A nanobody against a RelE/ParE family toxin

The target is a type II toxin-antitoxin system RelE/ParE family toxin from a Verrucomicrobiota bacterium.

Target sequence: MRKPLVVNPEALERLASLSQASRQLCLDAIFGLVEAFGRPHVHSGLSIRKLRPSVFECRAGLDLRILFRDRPESLQVAFIGTHDEVQHELKRGKYG

Starting nanobody, numbered sequentially along the chain: QVQLVESGGGLVQAGASLRLSCAASGSTDYGYFSFMGWYRQAPGKQRELVAAIMSDGRVLNYADSVKGRFTISRDRAKNMVYLQMNSLKPEDTAVYYCNFFSLSPRRSYDSWGQGTQVTVSS

Predicted complex (target, then binder):
């Protein structure tokens, strides 16, 4: 059974502000995460990486990353940004 | 399968007001999240976010350049989204597009209308 997807307000704001092409890449990646959730090794080109015990990233095109958390009750898209933006976000201490 | 029709554009003088409307129709699956938004594109510039509103009526964002002057709202019963544009400036001249953005377990949506022209003369 798939966990519900939750997209944090900051990630939604980023999606709303992205170019149409970049937004479509993110949408495709998020859809792929929903399809792959709960199935180890399923990541149709998403390049999923574990960054913390329950914190992961995947790619959306060449430049963007999607930071997500595997929570007990949901799969949470927490942040969308470039590699450097994700690294900066991780240093803010919100992700353990 | 979502169709969006914008209306309410036109030629106005600086300082005037306009109200844009977007009628959404068709089969939708609101799923995990959805929002609707107004975007604009001036000649020679990239399309930019003006304002976005979530399906539950919460405003998601306004562009800094329009804060205090523009208000996004929606009528869920009529499947309408509005942009009230007050104190219009020549810099607001653009084609304004309505957008429906959503993800559900079955599919994703990134649907756009054809746009409505707003021209603000000095």
């Amino acid at each position: 059974m798939r966990k519900p997807l939750v997209v944090n307000p900051e990630a939604l704001e980023r999606l709303a502000s992205l170019s149409q092409a970049s937004r479509q890449l993110c949408l495709d990646a998020i859809f792929g995460l929903v399809e792959a959730f709960g199935r180890p090794h399923v990541h149709s080109g998403l390049s999923i990486r574990k960054l913390r015990p329950s914190v992961f990233e995947c790619r959306a095109g060449l430049d963007l990353r999607i930071l997500f958390r595997d929570r007990p009750e949901s799969l949470q898209v927490a942040f969308i940004g470039t590699h450097d933006e994700v690294q900066h976000e991780l240093k803010r201490g919100k992700y353990g | 399968q979502v169709q969006l029709v914008e209306s309410g554009g036109g030629l106005v003088q600086a300082g005037a007001s306009l109200r844009l409307s977007c009628a959404a129709s068709g089969s939708t699956d609101y799923g995990y999240f959805s929002f609707m938004g107004w975007y604009r594109q001036a000649p020679g510039k990239q399309r930019e976010l003006v304002a976005a509103i979530m399906s539950d009526g919460r405003v998601l964002n306004y562009a800094d350049s329009v804060k205090g002057r523009f208000t996004i709202s929606r009528d869920r019963a009529k499947n309408m989204v509005y942009l009230q544009m007050n104190s219009l400036k020549p810099e607001d001249t653009a084609v304004y597009y309505c957008n429906f953005f959503s993800l559900s377990p079955r599919r994703s949506y990134d649907s756009w209308g054809q746009g409505t022209q707003v021209t603000v003369s000095s």

Every structure and binding outcome here comes from computation, not measurement.

With binder substitutions Tyr32 to Arg and Asp110 to Tyr, the complex is predicted to be far looser than with the parent, the starting design. In the parent, Tyr32 in CDR1 rests on target Leu5, and Asp110 in CDR3 forms a salt bridge with target Arg23. The mutant cannot be placed reliably. Losing the charge pair is a plausible cause, but either substitution could contribute.

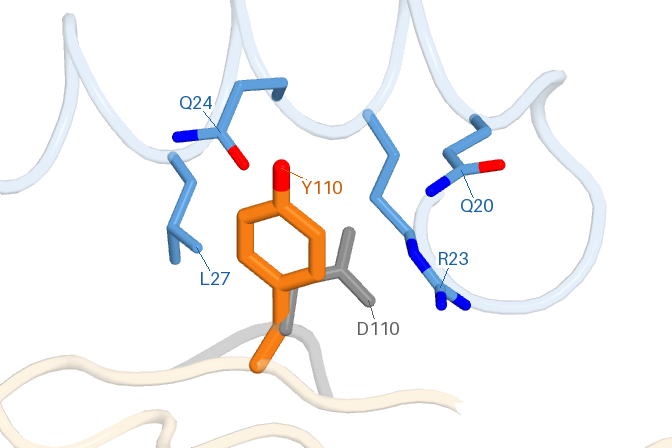
Asp110 to Tyr on the parent's pose, with the old side chain gray, the new one orange, and target Gln20, Arg23, Gln24 and Leu27 blue. Only one of the repeated predictions is pictured each time, with dashes for its possible hydrogen bonds; the text follows the consensus of the predictions, so the two can differ.

Under Ser108 to Asp, the predicted interaction is disfavored. This CDR3 serine lies against target Leu27, whereas the aspartate finds no lasting partner, perhaps because a charge suits that hydrophobic surface poorly. New contacts from binder Phe35 to target Leu15 and binder Tyr109 to target Gln24 do not compensate.

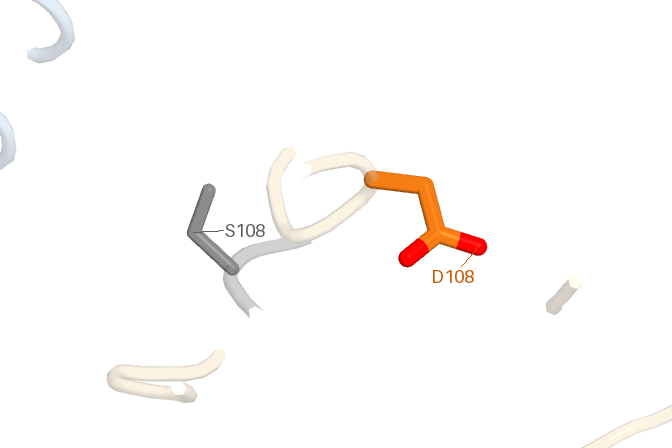
Ser108 to Asp, with the parent laid onto the mutant's pose and no target residue near enough to draw.

Carrying Phe33 to Tyr and Leu60 to Phe, the binder is expected to attach far less firmly. Phe33 in CDR1 covers target Val7 and Leu12, while Leu60 in CDR2 meets target Leu12 and Glu13. Both substitutions add bulk and may crowd this patch, but without a dependable pose the cause stays open.

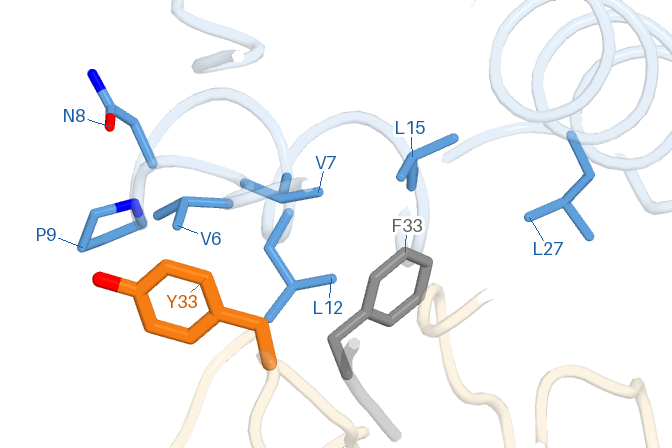
Phe33 to Tyr near target Val6, Val7, Pro9 and Leu12.

For Phe101 to Tyr with Arg107 to Leu, both in CDR3, predicted binding is down. Phe101 lies on target Leu15, Arg23 and Leu27. The mutant docks differently, with Tyr101 on target Leu27 and Phe31, and binder position 107 moves from grazing target Phe31 to grazing Pro4, Leu5 and Val6. The added hydroxyl may suit the original site poorly, though its effect is not isolated.

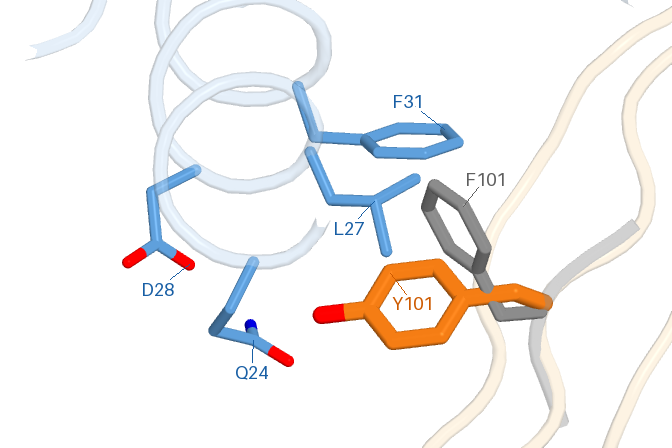
Phe101 to Tyr in the mutant's pose, beside target Gln24, Leu27, Asp28 and Phe31.

Placed in the parent, Ser104 to Asn and Asp110 to Asn seem strongly unfavorable to modelled binding. Binder Ser104 only brushes target Phe31, while Asp110 pairs with target Arg23. Asparagine keeps roughly the shape of aspartate without its charge, so the lost salt bridge is the likelier reason that no credible pose emerges.

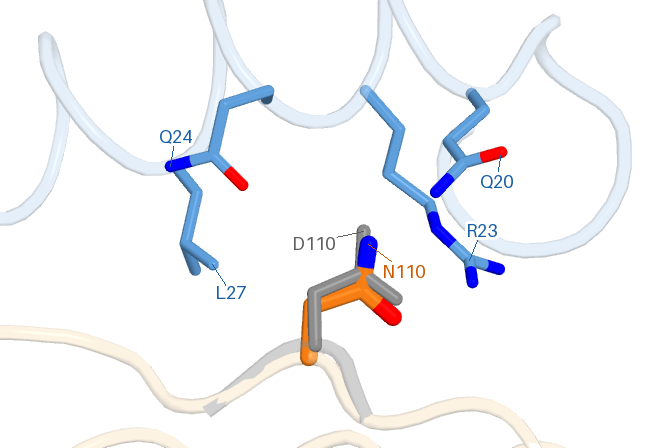
Asp110 to Asn on the parent's pose, near target Gln20, Arg23, Gln24 and Leu27.

The mutant with Asn99 to Gln and Phe101 to Trp is predicted to associate far less readily than the parent. Both CDR3 residues engage target Arg23, Asn99 through a hydrogen bond and Phe101 through packing. The mutant's placement is uncertain, but larger side chains may not fit around the arginine.

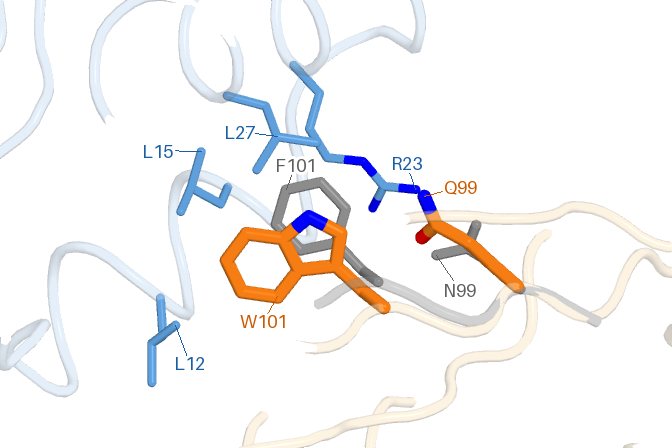
Asn99 to Gln and Phe101 to Trp on the parent's pose, with target Leu12, Leu15, Arg23 and Leu27.

With Asp110 to Tyr alone, the modelled complex is far looser. A bulky neutral ring replaces the carboxylate paired with target Arg23, and the binder has no well-defined pose. This substitution is therefore damaging without any change at binder Tyr32. Together with the asparagine mutant, it suggests that the negative charge matters.

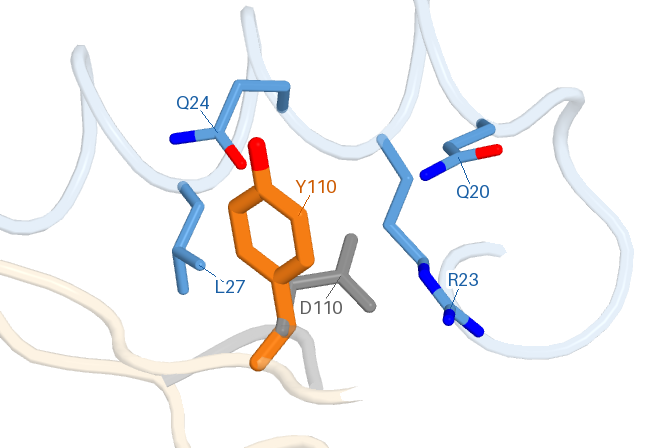
Asp110 to Tyr overlaid on the parent's pose, beside target Gln20, Arg23, Gln24 and Leu27.

Under Phe101 to His, the computed interaction is strongly disfavored. The phenyl ring spans target Leu15, Arg23 and Leu27, and the mutant yields no trustworthy arrangement. Histidine is smaller and more polar, so this site appears to need a hydrophobic ring.

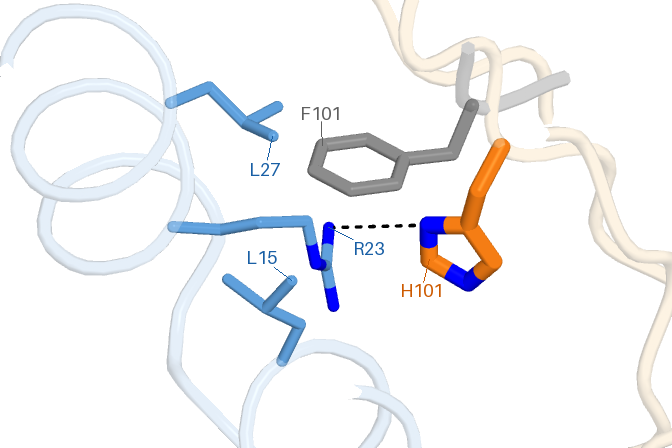
Phe101 to His among target Leu15, Arg23 and Leu27.

Carrying Phe33 to Tyr and Pro105 to Glu, the binder is predicted to attach more firmly, and this mutant becomes the parent. Tyr33 keeps target Val7 and trades Leu12 for Val6. In CDR3, Pro105 only skimmed target Phe31, whereas Glu105 lies against Pro4 in the target's N-terminal loop. Target Leu5 passes from binder Tyr32 to Leu103, and binder Asp110 adds packing against target Arg23. Closer engagement of the target's N-terminal segment may explain the gain, but neither substitution can be credited alone.

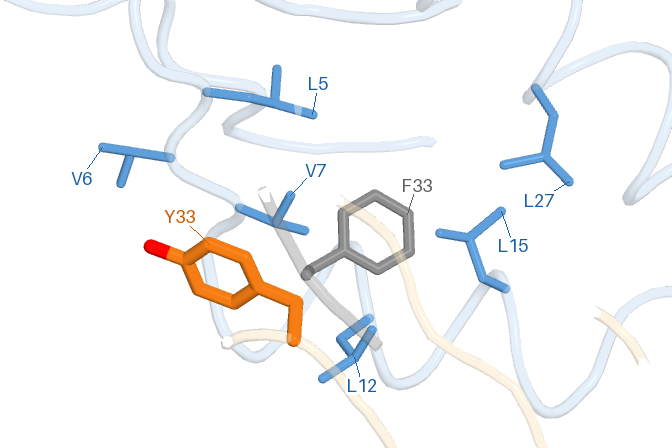
Phe33 to Tyr beside target Leu5, Val6, Val7 and Leu12.

For Tyr33 to Ile with Leu60 to Lys, predicted binding is sharply down. One substitution removes the ring lying on target Val6 and Val7, and the other brings a charge near target Leu12. Either could spoil hydrophobic packing, though the mutant's pose is too uncertain to tell.

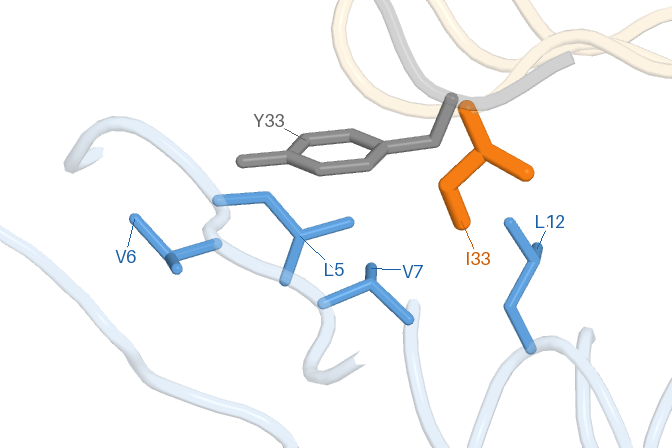
Tyr33 to Ile on the parent's pose, with target Leu5, Val6, Val7 and Leu12.

Tyr33 to Phe with Arg107 to Gly appears unfavorable to computed binding. Phe33 leaves target Val6 and sits on Val7, Leu12 and Leu15, while Gly107, like the arginine, hardly reaches target Phe31. Binder Tyr32 regains target Leu5, but binder Leu103 loses Leu5 and Leu27, and binder Ser108 exchanges target Phe31 for a hydrogen bond to Gln24. Glycine may loosen CDR3, although its effect is not separated from that of Phe33.

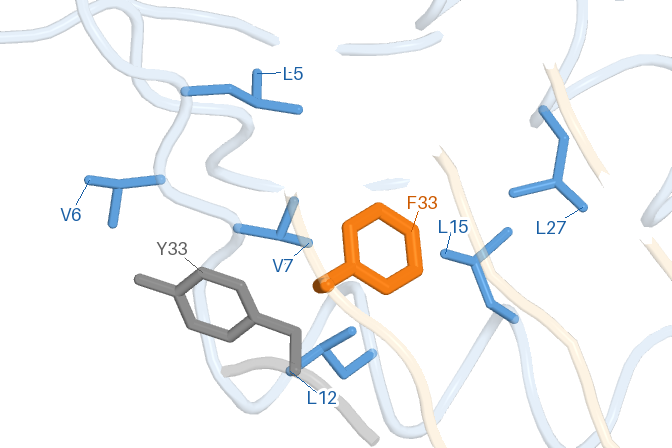
Tyr33 to Phe near target Val6, Val7, Leu12 and Leu15.

The mutant with Tyr33 to Phe and Phe35 to Tyr is expected to associate far less readily. Phe33 trades target Val6 for Leu12. Also in CDR1, Phe35 lay against target Leu12, Ala16 and Arg23, whereas Tyr35 keeps Ala16, loses Leu12 and hydrogen bonds to Arg23. Binder Asp110 loses its packing on that arginine, and binder Leu103 leaves target Leu27. The hydroxyl may disturb an already well-satisfied arginine, so a new hydrogen bond need not be a gain.

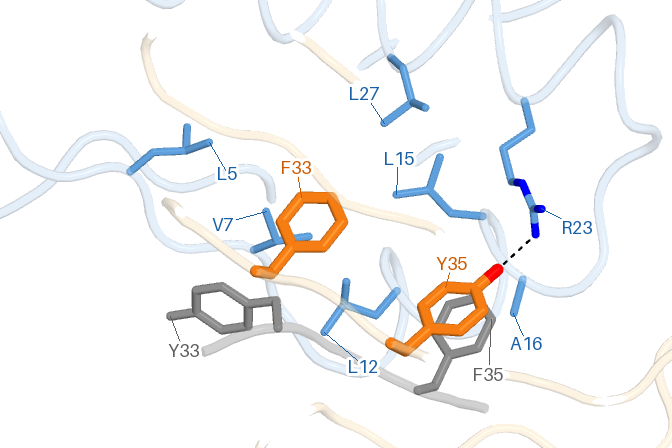
Tyr33 to Phe and Phe35 to Tyr with target Val7, Leu12, Ala16 and Arg23.

With Asn99 to Phe and Leu103 to Phe, the predicted complex is far looser. The first substitution removes a side chain that hydrogen bonds to target Arg23, and the second enlarges one seated among target Leu5, Leu27 and Phe31. No reliable pose results, and both lost bonding and crowding are plausible causes.

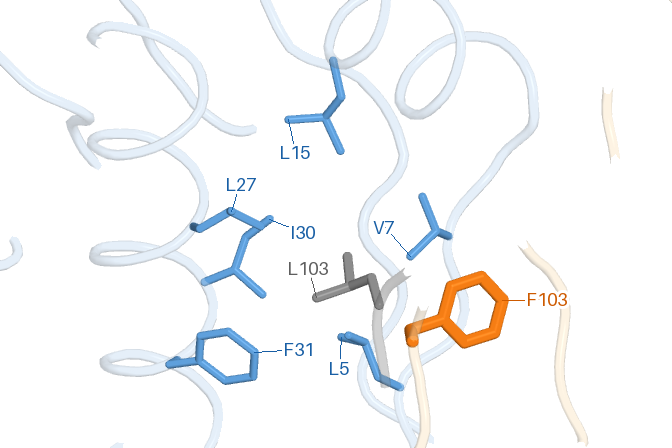
Leu103 to Phe on the parent's pose, among target Leu5, Leu27, Ile30 and Phe31.

Under Leu103 to Ile, the modelled interaction is favored, and the substitution is carried forward. Isoleucine keeps target Leu5, Leu27 and Phe31 and also reaches Ile30. Binder Phe101 gains target Leu12, although binder Tyr39 and Leu60 lose packing on target Ala16 and Glu13, respectively. With size unchanged, branching nearer the backbone probably fits this hydrophobic patch between strand and helix better.

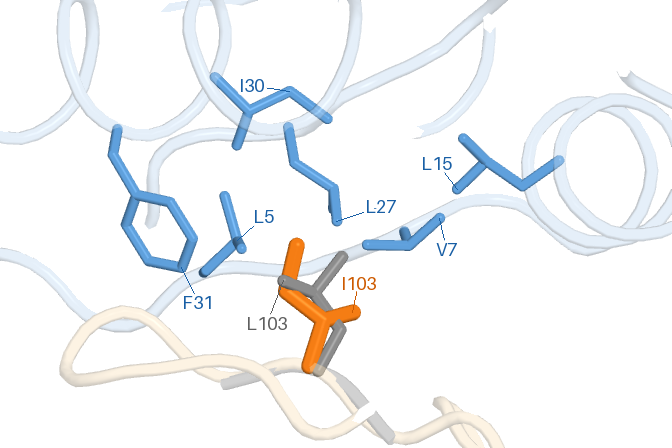
Leu103 to Ile among target Leu5, Leu27, Ile30 and Phe31.

Carrying Arg107 to Trp and Ser108 to Phe, the binder is predicted to attach less firmly than the new parent. Trp107 remains at the fringe of target Phe31, while Phe108 adds target Gln24 to the serine's contacts with Leu27 and Phe31. Binder Tyr33 and Leu60 also gain contacts, but binder Asn61 loses a hydrogen bond to target Glu13, and binder Leu49 and Phe101 leave target Ala16 and Leu12, respectively. The added bulk may shift the binder at a net cost.

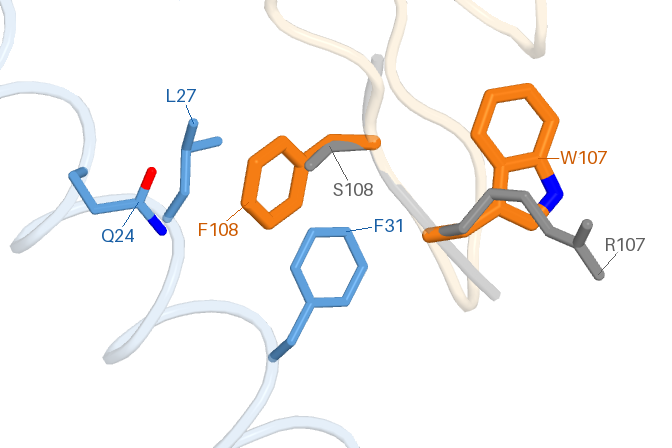
Arg107 to Trp and Ser108 to Phe beside target Gln24, Leu27 and Phe31.

For Tyr32 to Ser with Tyr33 to Phe, predicted binding is up, and both substitutions are kept. Neither residue at binder position 32 holds a steady contact, while Phe33 retains target Val6 and Val7 and adds Leu12. Binder Phe35 gains target Leu15 and binder Leu60 recovers Glu13, though binder Phe101 loses Leu12. In the earlier returns to Phe33, Tyr32 went back onto target Leu5 and the Val6 contact was lost. Serine may avoid that rearrangement, but it is never tested alone.

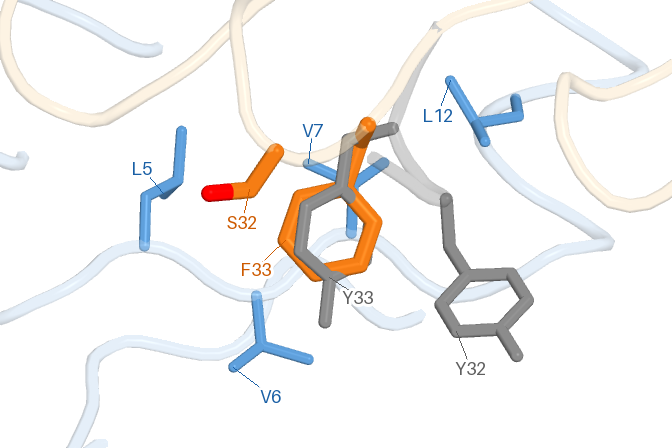
Tyr32 to Ser and Tyr33 to Phe near target Leu5, Val6, Val7 and Leu12.

This mutant is the best overall, with a confidently modelled interface and far better predicted binding than the start. Its net substitutions are Tyr32 to Ser, Leu103 to Ile and Pro105 to Glu.

Final sequence: QVQLVESGGGLVQAGASLRLSCAASGSTDYGSFSFMGWYRQAPGKQRELVAAIMSDGRVLNYADSVKGRFTISRDRAKNMVYLQMNSLKPEDTAVYYCNFFSISERRSYDSWGQGTQVTVSS

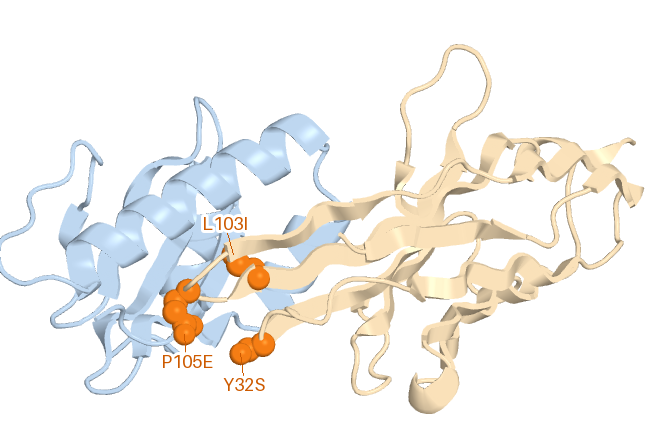
The final complex, with the target pale blue, the binder pale orange and side chains that differ from the start as orange spheres.

The predictions favor a binder that surrounds target Arg23 with a negative charge from Asp110, hydrogen bonds from Asn99 and framework Tyr39, and a plain phenyl ring from Phe101. Binder Phe33, Phe35, Met54 and Leu60 supply hydrophobic cover between target Val6 and Ala16, and isoleucine is preferred at binder position 103, against target Leu5, Leu27, Ile30 and Phe31. Binder Glu105 extends the interface, packing against target Arg2 and Pro4 and hydrogen bonding to the backbone of Leu5, while binder position 32 can be small.

The clearest things to avoid in the binder are tyrosine at 110, histidine at 101 and aspartate at 108. Paired substitutions also argue, less directly, against asparagine at 110, hydroxyls on Phe35 or Phe101, extra bulk at 99, 101, 103 or 108, and replacing Leu60 or Arg107.